The target is an acetyltransferase from Stenotrophomonas: MQNMTSDHWSIDSPRLSLRPFTSGDADEAFAGITPGLTRYMAFEPPPSHEAFAAVWQAWLPAIADGTDITFVIRRREDGVFLGLAGLHRTGDAEPELGIWIAEAMHGHGYGREAVAAVWSSASQRLSCAAFRYPVAEQNRSSRSLAESLGGQPVAREQGVKYTTIIYRVPAAMHGVATDVAESR

The starting design is a 69-residue minibinder: KRFRPSLLFGAPIDEVSLEELRRIADEAGEDADLAAFDSRSEDGRPITLYLLQVREGNRVRIYVAVVPR

Predicted starting complex, target first:
């Protein structure tokens, strides 16, 4: 039985609150998954609230188990919904980071701030040496972030809509040098 | 196969009939994971939500069936 709580995974950054997804977030998340947003993502807008519910209901037990955490990103100043972040396969050697920001909220660096916050928190909580971070090739901002964290491209995946660059981003240092090796 | 919701973040989602969902699951075999959830439609009627994840290499497709109870 997973016994992690939402407080355990909660993350704050200077402008953002990241909290595990709950059913109460579903309407705002659904509205944020627009055709413009998904043009450069692997999925299309869910065709109905019920189709989306099949997906987010599956997120809830995974959050409770601590195996995959979908975070709701809100602006701390006013609570406005900004998007979702993801920390996936927390038990793997290289857990995966994910992010999307609602189209209306692009251009303010929220995605970069959110990804960095998840990366820093997960580095402290997990014992992994690195993370996988899939980024659309045209997303210069997210690629720059990955590289600034020491990330390097390790794979390319040609999709129907775009090419994805898979970055391997080393875990954050915890104030002193660590012995974390590539072989785990 | 344990359900792996991490692959839902960013995966394509198609809504299909339960009959078609079963056909897809049969064709995918061990590459498919099925979950079901009791829920309610927006107008409050009881439904069962079926979620099928199909692995295609390192990518995932999601199929959903919404079935009245």
């Amino acid at each position: 039985m997973q016994n992690m709580t939402s407080d355990h995974w909660s993350i704050d950054s200077p402008r953002l609150s990241l909290r595990p997804f709950t059913s109460g977030d579903a309407d705002e998340a659904f509205a944020g998954i627009t055709p413009g947003l998904t043009r450069y993502m692997a999925f299309e807008p869910p065709p109905s609230h019920e189709a989306f519910a099949a997906v987010w209901q599956a997120w809830l037990p995974a959050i409770a188990d601590g195996t995959d955490i979908t975070f709701v990103i809100r602006r701390r100043e006013d609570g406005v919904f900004l998007g979702l972040a993801g920390l996936h396969r927390t038990g793997d050697a290289e857990p995966e980071l994910g992010i999307w920001i609602a189209e209306a909220m692009h251009g303010h660096g929220y995605g970069r701030e959110a990804v960095a916050a998840v990366w820093s928190s997960a580095s402290q909580r997990l014992s992994c040496a690195a993370f996988r971070y899939p980024v659309a090739e045209q997303n210069r901002s997210s690629r720059s972030l990955a590289e600034s964290l020491g990330g390097q491209p390790v794979a390319r995946e040609q999709g129907v809509k775009y090419t994805t660059i898979i970055y391997r981003v080393p875990a954050a240092m915890h104030g002193v040098a660590t012995d974390v090796a590539e072989s785990r | 196969k344990r359900f792996r919701p991490s692959l839902l973040f960013g995966a394509p989602i198609d809504e299909v009939s339960l009959e078609e969902l079963r056909r897809i699951a049969d064709e995918a075999g061990e590459d498919a994971d099925l979950a079901a959830f009791d829920s309610r439609s927006e107008d409050g009627r009881p439904i069962t939500l079926y979620l099928l994840q199909v692995r295609e290499g390192n990518r995932v497709r999601i199929y959903v069936a919404v079935v009245p109870r």

The site spans a helical stretch of the target, rich in alanine between H49 and D65, along with neighbouring strands and loops. The binder lays the face of its sheet against the helix, while its N-terminal loop reaches toward target F43, H88 and G98. All structures and changes in binding described here are computed, not measured. Each round starts from the best design so far, the incumbent.

## Round 1: V64N

Binder V64, on the fourth strand, packs against target A51 and A54. With V64N, the predicted outcome for binding is a steep decline. No reliable pose emerges. The two alanine methyl groups offer an amide no hydrogen-bond partner, so this spot probably needs a nonpolar side chain.

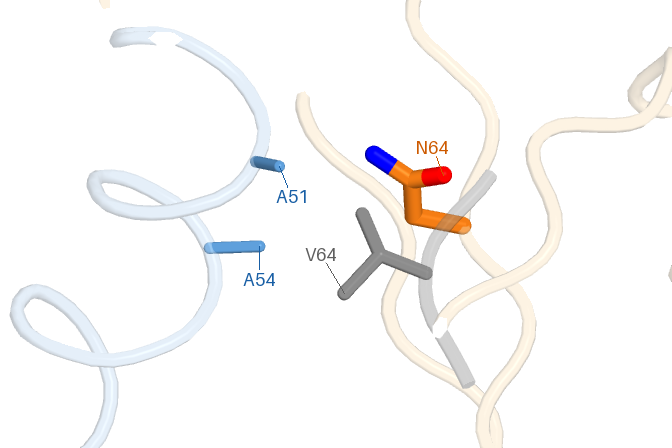
V64N beside target A51 and A54, with the old side chain gray, the new one orange and target residues blue. Throughout, dashed lines are the polar contacts of just the one model drawn; the discussion ignores those that don't recur across predictions.

## Round 2: P5D + G10F

In the binder's N-terminal loop, P5 rests on target A58 and A62, and G10 shares a backbone hydrogen bond with target F43. According to the prediction, P5D + G10F makes the binder about as good at holding the target as before, and the incumbent stays.

F10 keeps the bond and adds packing on target M41, F43 and G98, whereas D5 only grazes A62 and D68. Two like-charge pairings also disappear: binder R4 with target R89, and binder E42 with target E50. These gains may offset the lost proline packing.

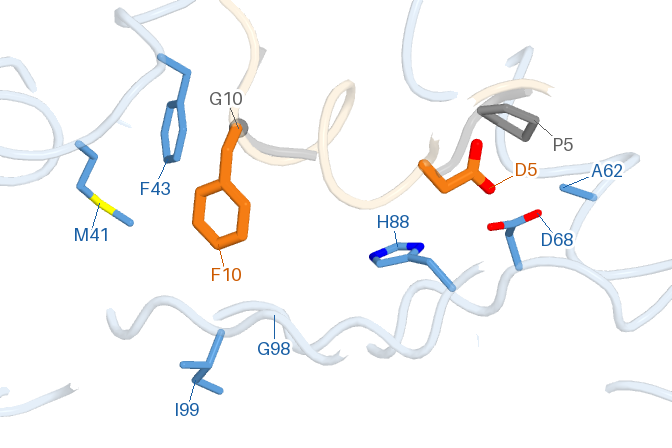
P5D and G10F with target M41, F43, A62, D68 and G98.

## Round 3: A11S + E15D

Binder A11, in the loop, brushes target A42 and F43, while E15, on the first strand, hydrogen-bonds to target S48. After A11S + E15D, the binder is expected to lose affinity relative to the incumbent. Its placement becomes uncertain. Aspartate is one carbon shorter than glutamate and may not reach S48, though the serine could also be responsible.

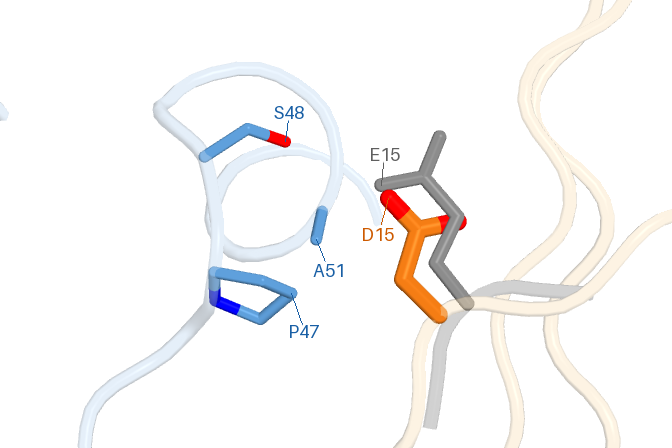
E15D near target P47, S48 and A51.

## Round 4: S39G + L49K

On the binder's second strand, S39 hydrogen-bonds to target Q57; on the third, L49 packs against target E50, A53 and A54. Set against the incumbent, the S39G + L49K variant is predicted to bind much more weakly, and it finds no convincing pose. Glycine removes the hydroxyl and can loosen a strand. Lysine might pair with E50, but it also brings a charge to two alanines. Either change could be costly.

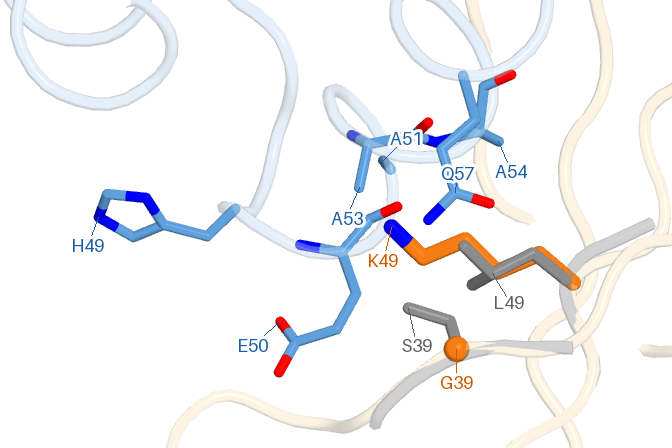
S39G and L49K, overlaid on the earlier pose, with target E50, A53, A54 and Q57.

## Round 5: E15D + L51I

Here the shortening of binder E15, the partner of target S48, is combined with a change at L51, a third-strand residue lying on target A54. Carrying E15D + L51I, the modelled complex appears far less stable than the incumbent's, with no dependable pose. Isoleucine branches closer to the backbone and may fit the helix poorly. Both variants containing E15D fall behind, which casts suspicion on it without isolating it.

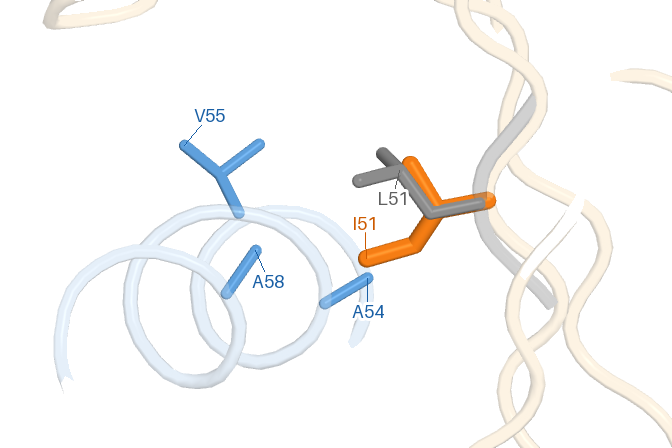
L51I facing target A54, V55 and A58.

## Round 6: L7A + L49F

Binder L7, in the loop, only skims target R89, while L49 covers target E50, A53 and A54. With L7A + L49F, the computed outcome is a sharp decline in binding, and the arrangement of the chains is unresolved. A rigid ring may be too bulky where the sheet meets the helix, although the trimmed L7 may matter too.

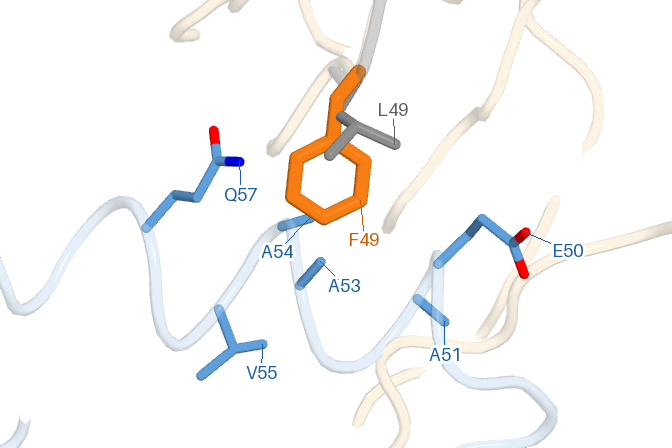
L49F, overlaid on the earlier pose, with target E50, A53 and A54.

## Round 7: R2N + A11L + N58A

These binder loop residues make only glancing contacts: R2 with target D65, A11 with A42 and F43, and N58 with E157. According to the prediction, R2N + A11L + N58A makes the binder worse at holding the target. No trustworthy pose is available to explain why. As in round 3, position 11 grows, but again alongside other changes.

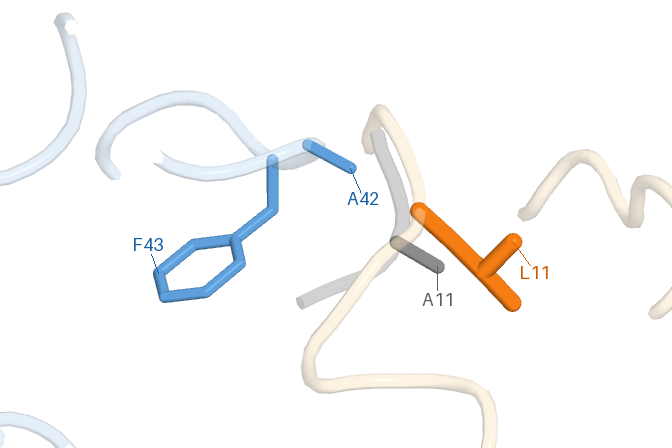
A11L next to target A42 and F43.

## Round 8: A11G

This change removes the methyl group from binder A11, at the edge of target A42 and F43. After A11G, the binder is expected to gain affinity, and the variant becomes the incumbent.

G11 touches those residues just as lightly. Elsewhere, binder I13 gains packing on target P47, and binder F9 leaves target W100. The benefit is probably indirect: glycine allows backbone angles that could let the loop settle differently, which also fits the poorer results with serine and leucine.

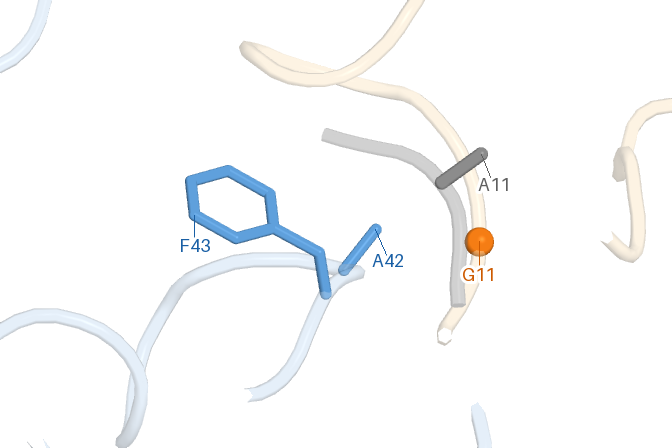
A11G next to target A42 and F43.

## Round 9: L8A + F9M + D43S

In the new incumbent, binder L8 lies on target G98 and F9 on target P134, while D43, in another loop, has no lasting contact. Against this design, the L8A + F9M + D43S variant is predicted to bind more tightly, and it takes over.

The pose shifts. A8 meets target H88, M9 nestles against target F43, F52 and W59, and S43 stays uninvolved. Binder R4 and L7 gain backbone hydrogen bonds to target R89 and W59 respectively, and L7 packs on D68. A small residue followed by a flexible one may help the loop reseat, but their contributions cannot be separated.

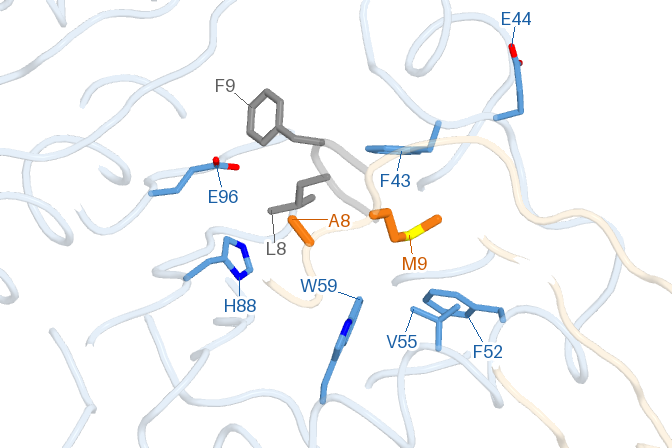
L8A and F9M, with the old binder overlaid on the new pose, among target F43, F52, W59 and H88.

## Round 10: G10A + E42L

Binder G10 now just grazes target A42. Binder E42, in a loop, packs on and hydrogen-bonds to target H49; it also makes a backbone hydrogen bond to target E50, whose negative charge lies close to its own. Carrying G10A + E42L, the modelled complex appears more stable, and both changes are kept.

L42 retains the H49 packing and the backbone bond, giving up the H49 hydrogen bond along with the charge clash. A10 adds no contact. Relief of repulsion is a plausible reason, though alanine may also steady the loop.

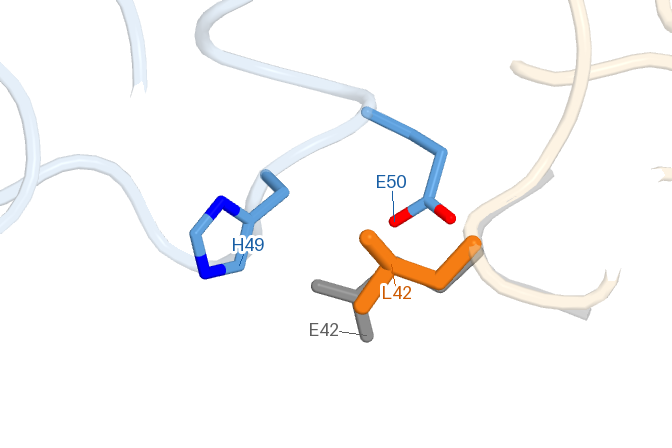
E42L beside target H49 and E50.

## Round 11: F3L + R59I

Binder F3, near the N-terminus, has no persistent contact at this stage, and R59, on the fourth strand, brushes target Q158, G159 and V160. With F3L + R59I, the predicted outcome for binding is an improvement, giving a new incumbent.

L3 remains free, and I59 only skims target A42, but the pose moves again. Binder R4 gains packing on target A62, a salt bridge with D65 and a hydrogen bond to T67. Binder L7 releases W59 and D68, and A8 leaves H88. The new anchoring of R4 may explain the gain, though how the changes bring it about is unclear.

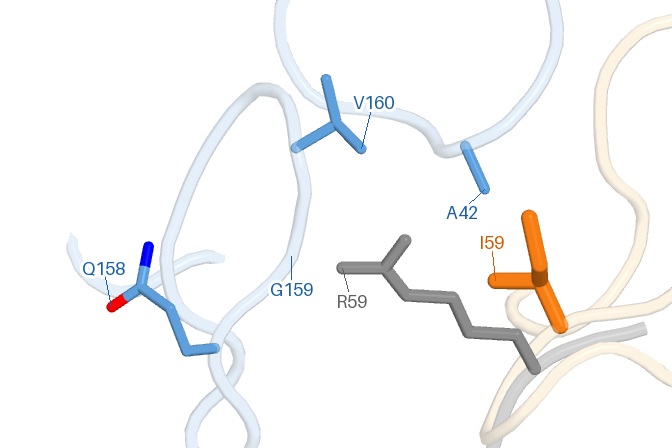
R59I with target A42, Q158, G159 and V160.

## Round 12: A8S + A10G

Binder A8 now packs on target P134, and A10 shares a backbone hydrogen bond with target F43. According to the prediction, A8S + A10G makes the binder much worse at holding the target.

S8 has no stable contact, G10 loses the bond, and binder I13 comes off target V55. Added polarity and flexibility may together unsettle the loop.

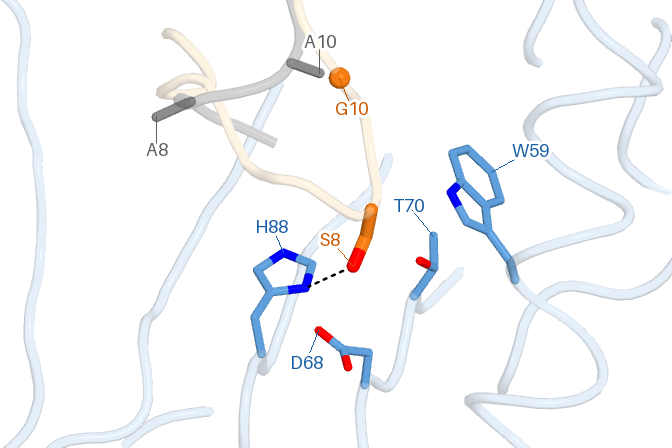
A8S and A10G, with the old binder overlaid on the new pose, near target W59, D68, T70 and H88.

## Round 13: S6A + G11A + R22K

Binder S6 packs on target H88 and hydrogen-bonds to E96, G11 lightly touches target A42 and F43, and R22, in the first helix, has no regular target contact. After S6A + G11A + R22K, the binder is expected to show a large loss of affinity. No pose is well supported. Losing the serine hydroxyl and reversing the favorable change of round 8 are both plausible causes.

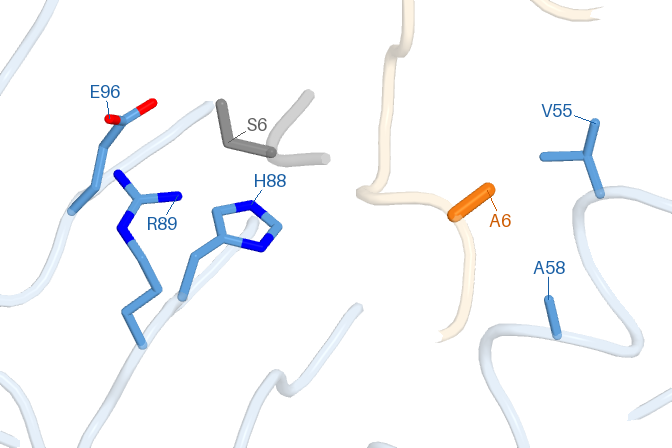
S6A, overlaid on the earlier pose, with target H88, R89 and E96.

## Round 14: P5F + D38E

Both binder residues are peripheral: P5 grazes target H88, and D38, on the second strand, grazes target Q57. Compared with the incumbent, the P5F + D38E variant is predicted to bind far more weakly.

F5 finds no steady partner, and E38 behaves like D38. Binder R4, however, loses target A62, D65 and T67. In this pose, the rigid proline may help aim the neighbouring arginine.

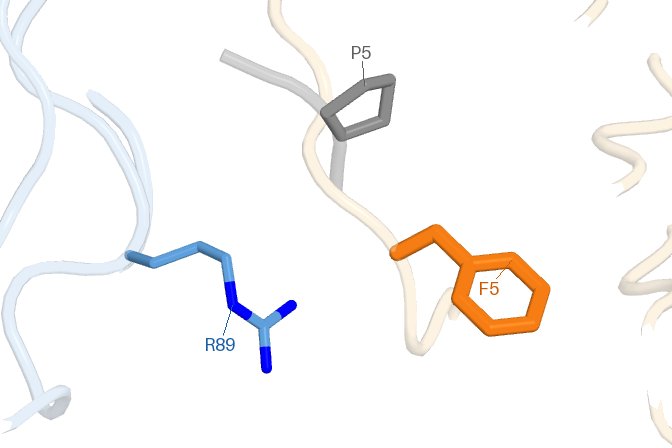
P5F, with the old binder overlaid on the new pose, near target R89.

## Round 15: R4Q + M9L + N58D

Binder R4 packs on target A62 and D68 and bonds to D65 and T67. M9 now merely brushes target R89, and N58 rests on target E157. Carrying R4Q + M9L + N58D, the modelled complex appears much less stable.

Q4 keeps the D68 packing and gains a backbone bond to R89, but cannot form the salt bridge. L9 packs on target P134, and D58 sets a negative charge against E157. Both charge changes look unfavorable, though neither is tested alone.

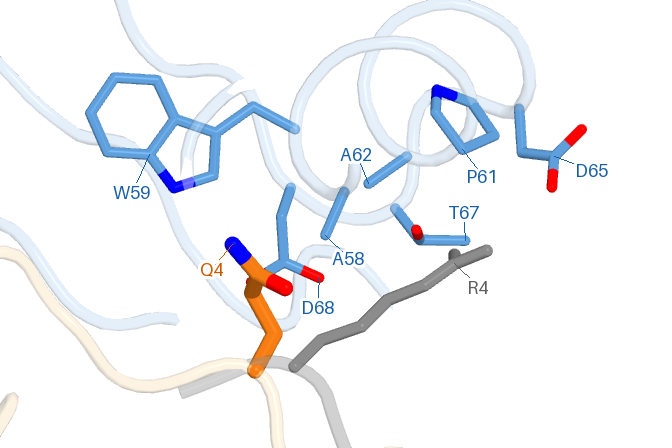
R4Q among target A62, D65, T67 and D68.

## Round 16: A10F

The change replaces binder A10, whose backbone bonds to target F43. With A10F, the computed outcome for binding is a large decline.

The ring packs on target F43, V55, W59 and L84, but the backbone bond is gone. Binder R4 also loses its bonds to D65 and T67, and A8 leaves P134. Phenylalanine was tolerated in round 2, in a different loop sequence; here it seems to gain packing by displacing the loop's other anchors.

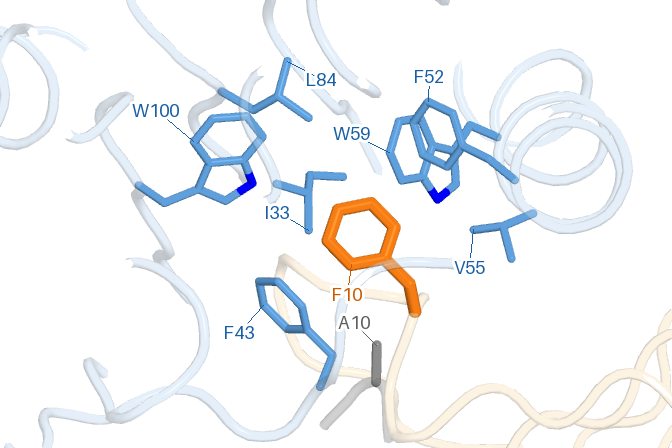
A10F among target F43, V55, W59 and L84.

## What the target wants

The best design comes from round 11 and carries F3L + L8A + F9M + G10A + A11G + E42L + D43S + R59I. It is predicted to bind far better than the starting design, with a confidently modelled interface.

Its sequence is: KRLRPSLAMAGPIDEVSLEELRRIADEAGEDADLAAFDSRSLSGRPITLYLLQVREGNIVRIYVAVVPR

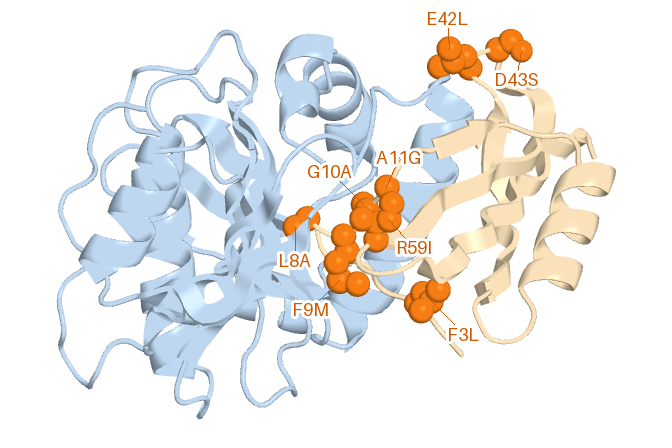
The final complex, with the target pale blue, the binder pale orange and side chains that differ from the start as orange spheres.

Against the target's helix, the predictions favor medium-sized aliphatic side chains: binder I13, L49, L51, I62, V64 and V66. F37 adds packing on target Q57 and A58, while binder E15 and S39 supply hydrogen bonds to target S48 and Q57. The clearest thing to avoid on this face is a polar amide at position 64. Variants with lysine or phenylalanine at 49, or aspartate at 15, also fare poorly, though always with other changes. Near target E50 and E157, the results lean toward uncharged residues, such as binder L42 and N58, over acids.

In the binder's N-terminal loop, the predictions favor arginine at 4 for target D65 and T67, proline beside it, and serine at 6 for target E96. L7 packs on target L84, A85 and G98. Small residues complete the loop: alanine at 8 against target P134, alanine at 10 with its backbone bonded to target F43, and glycine at 11. Extra bulk is best avoided here when it costs the loop its polar anchors.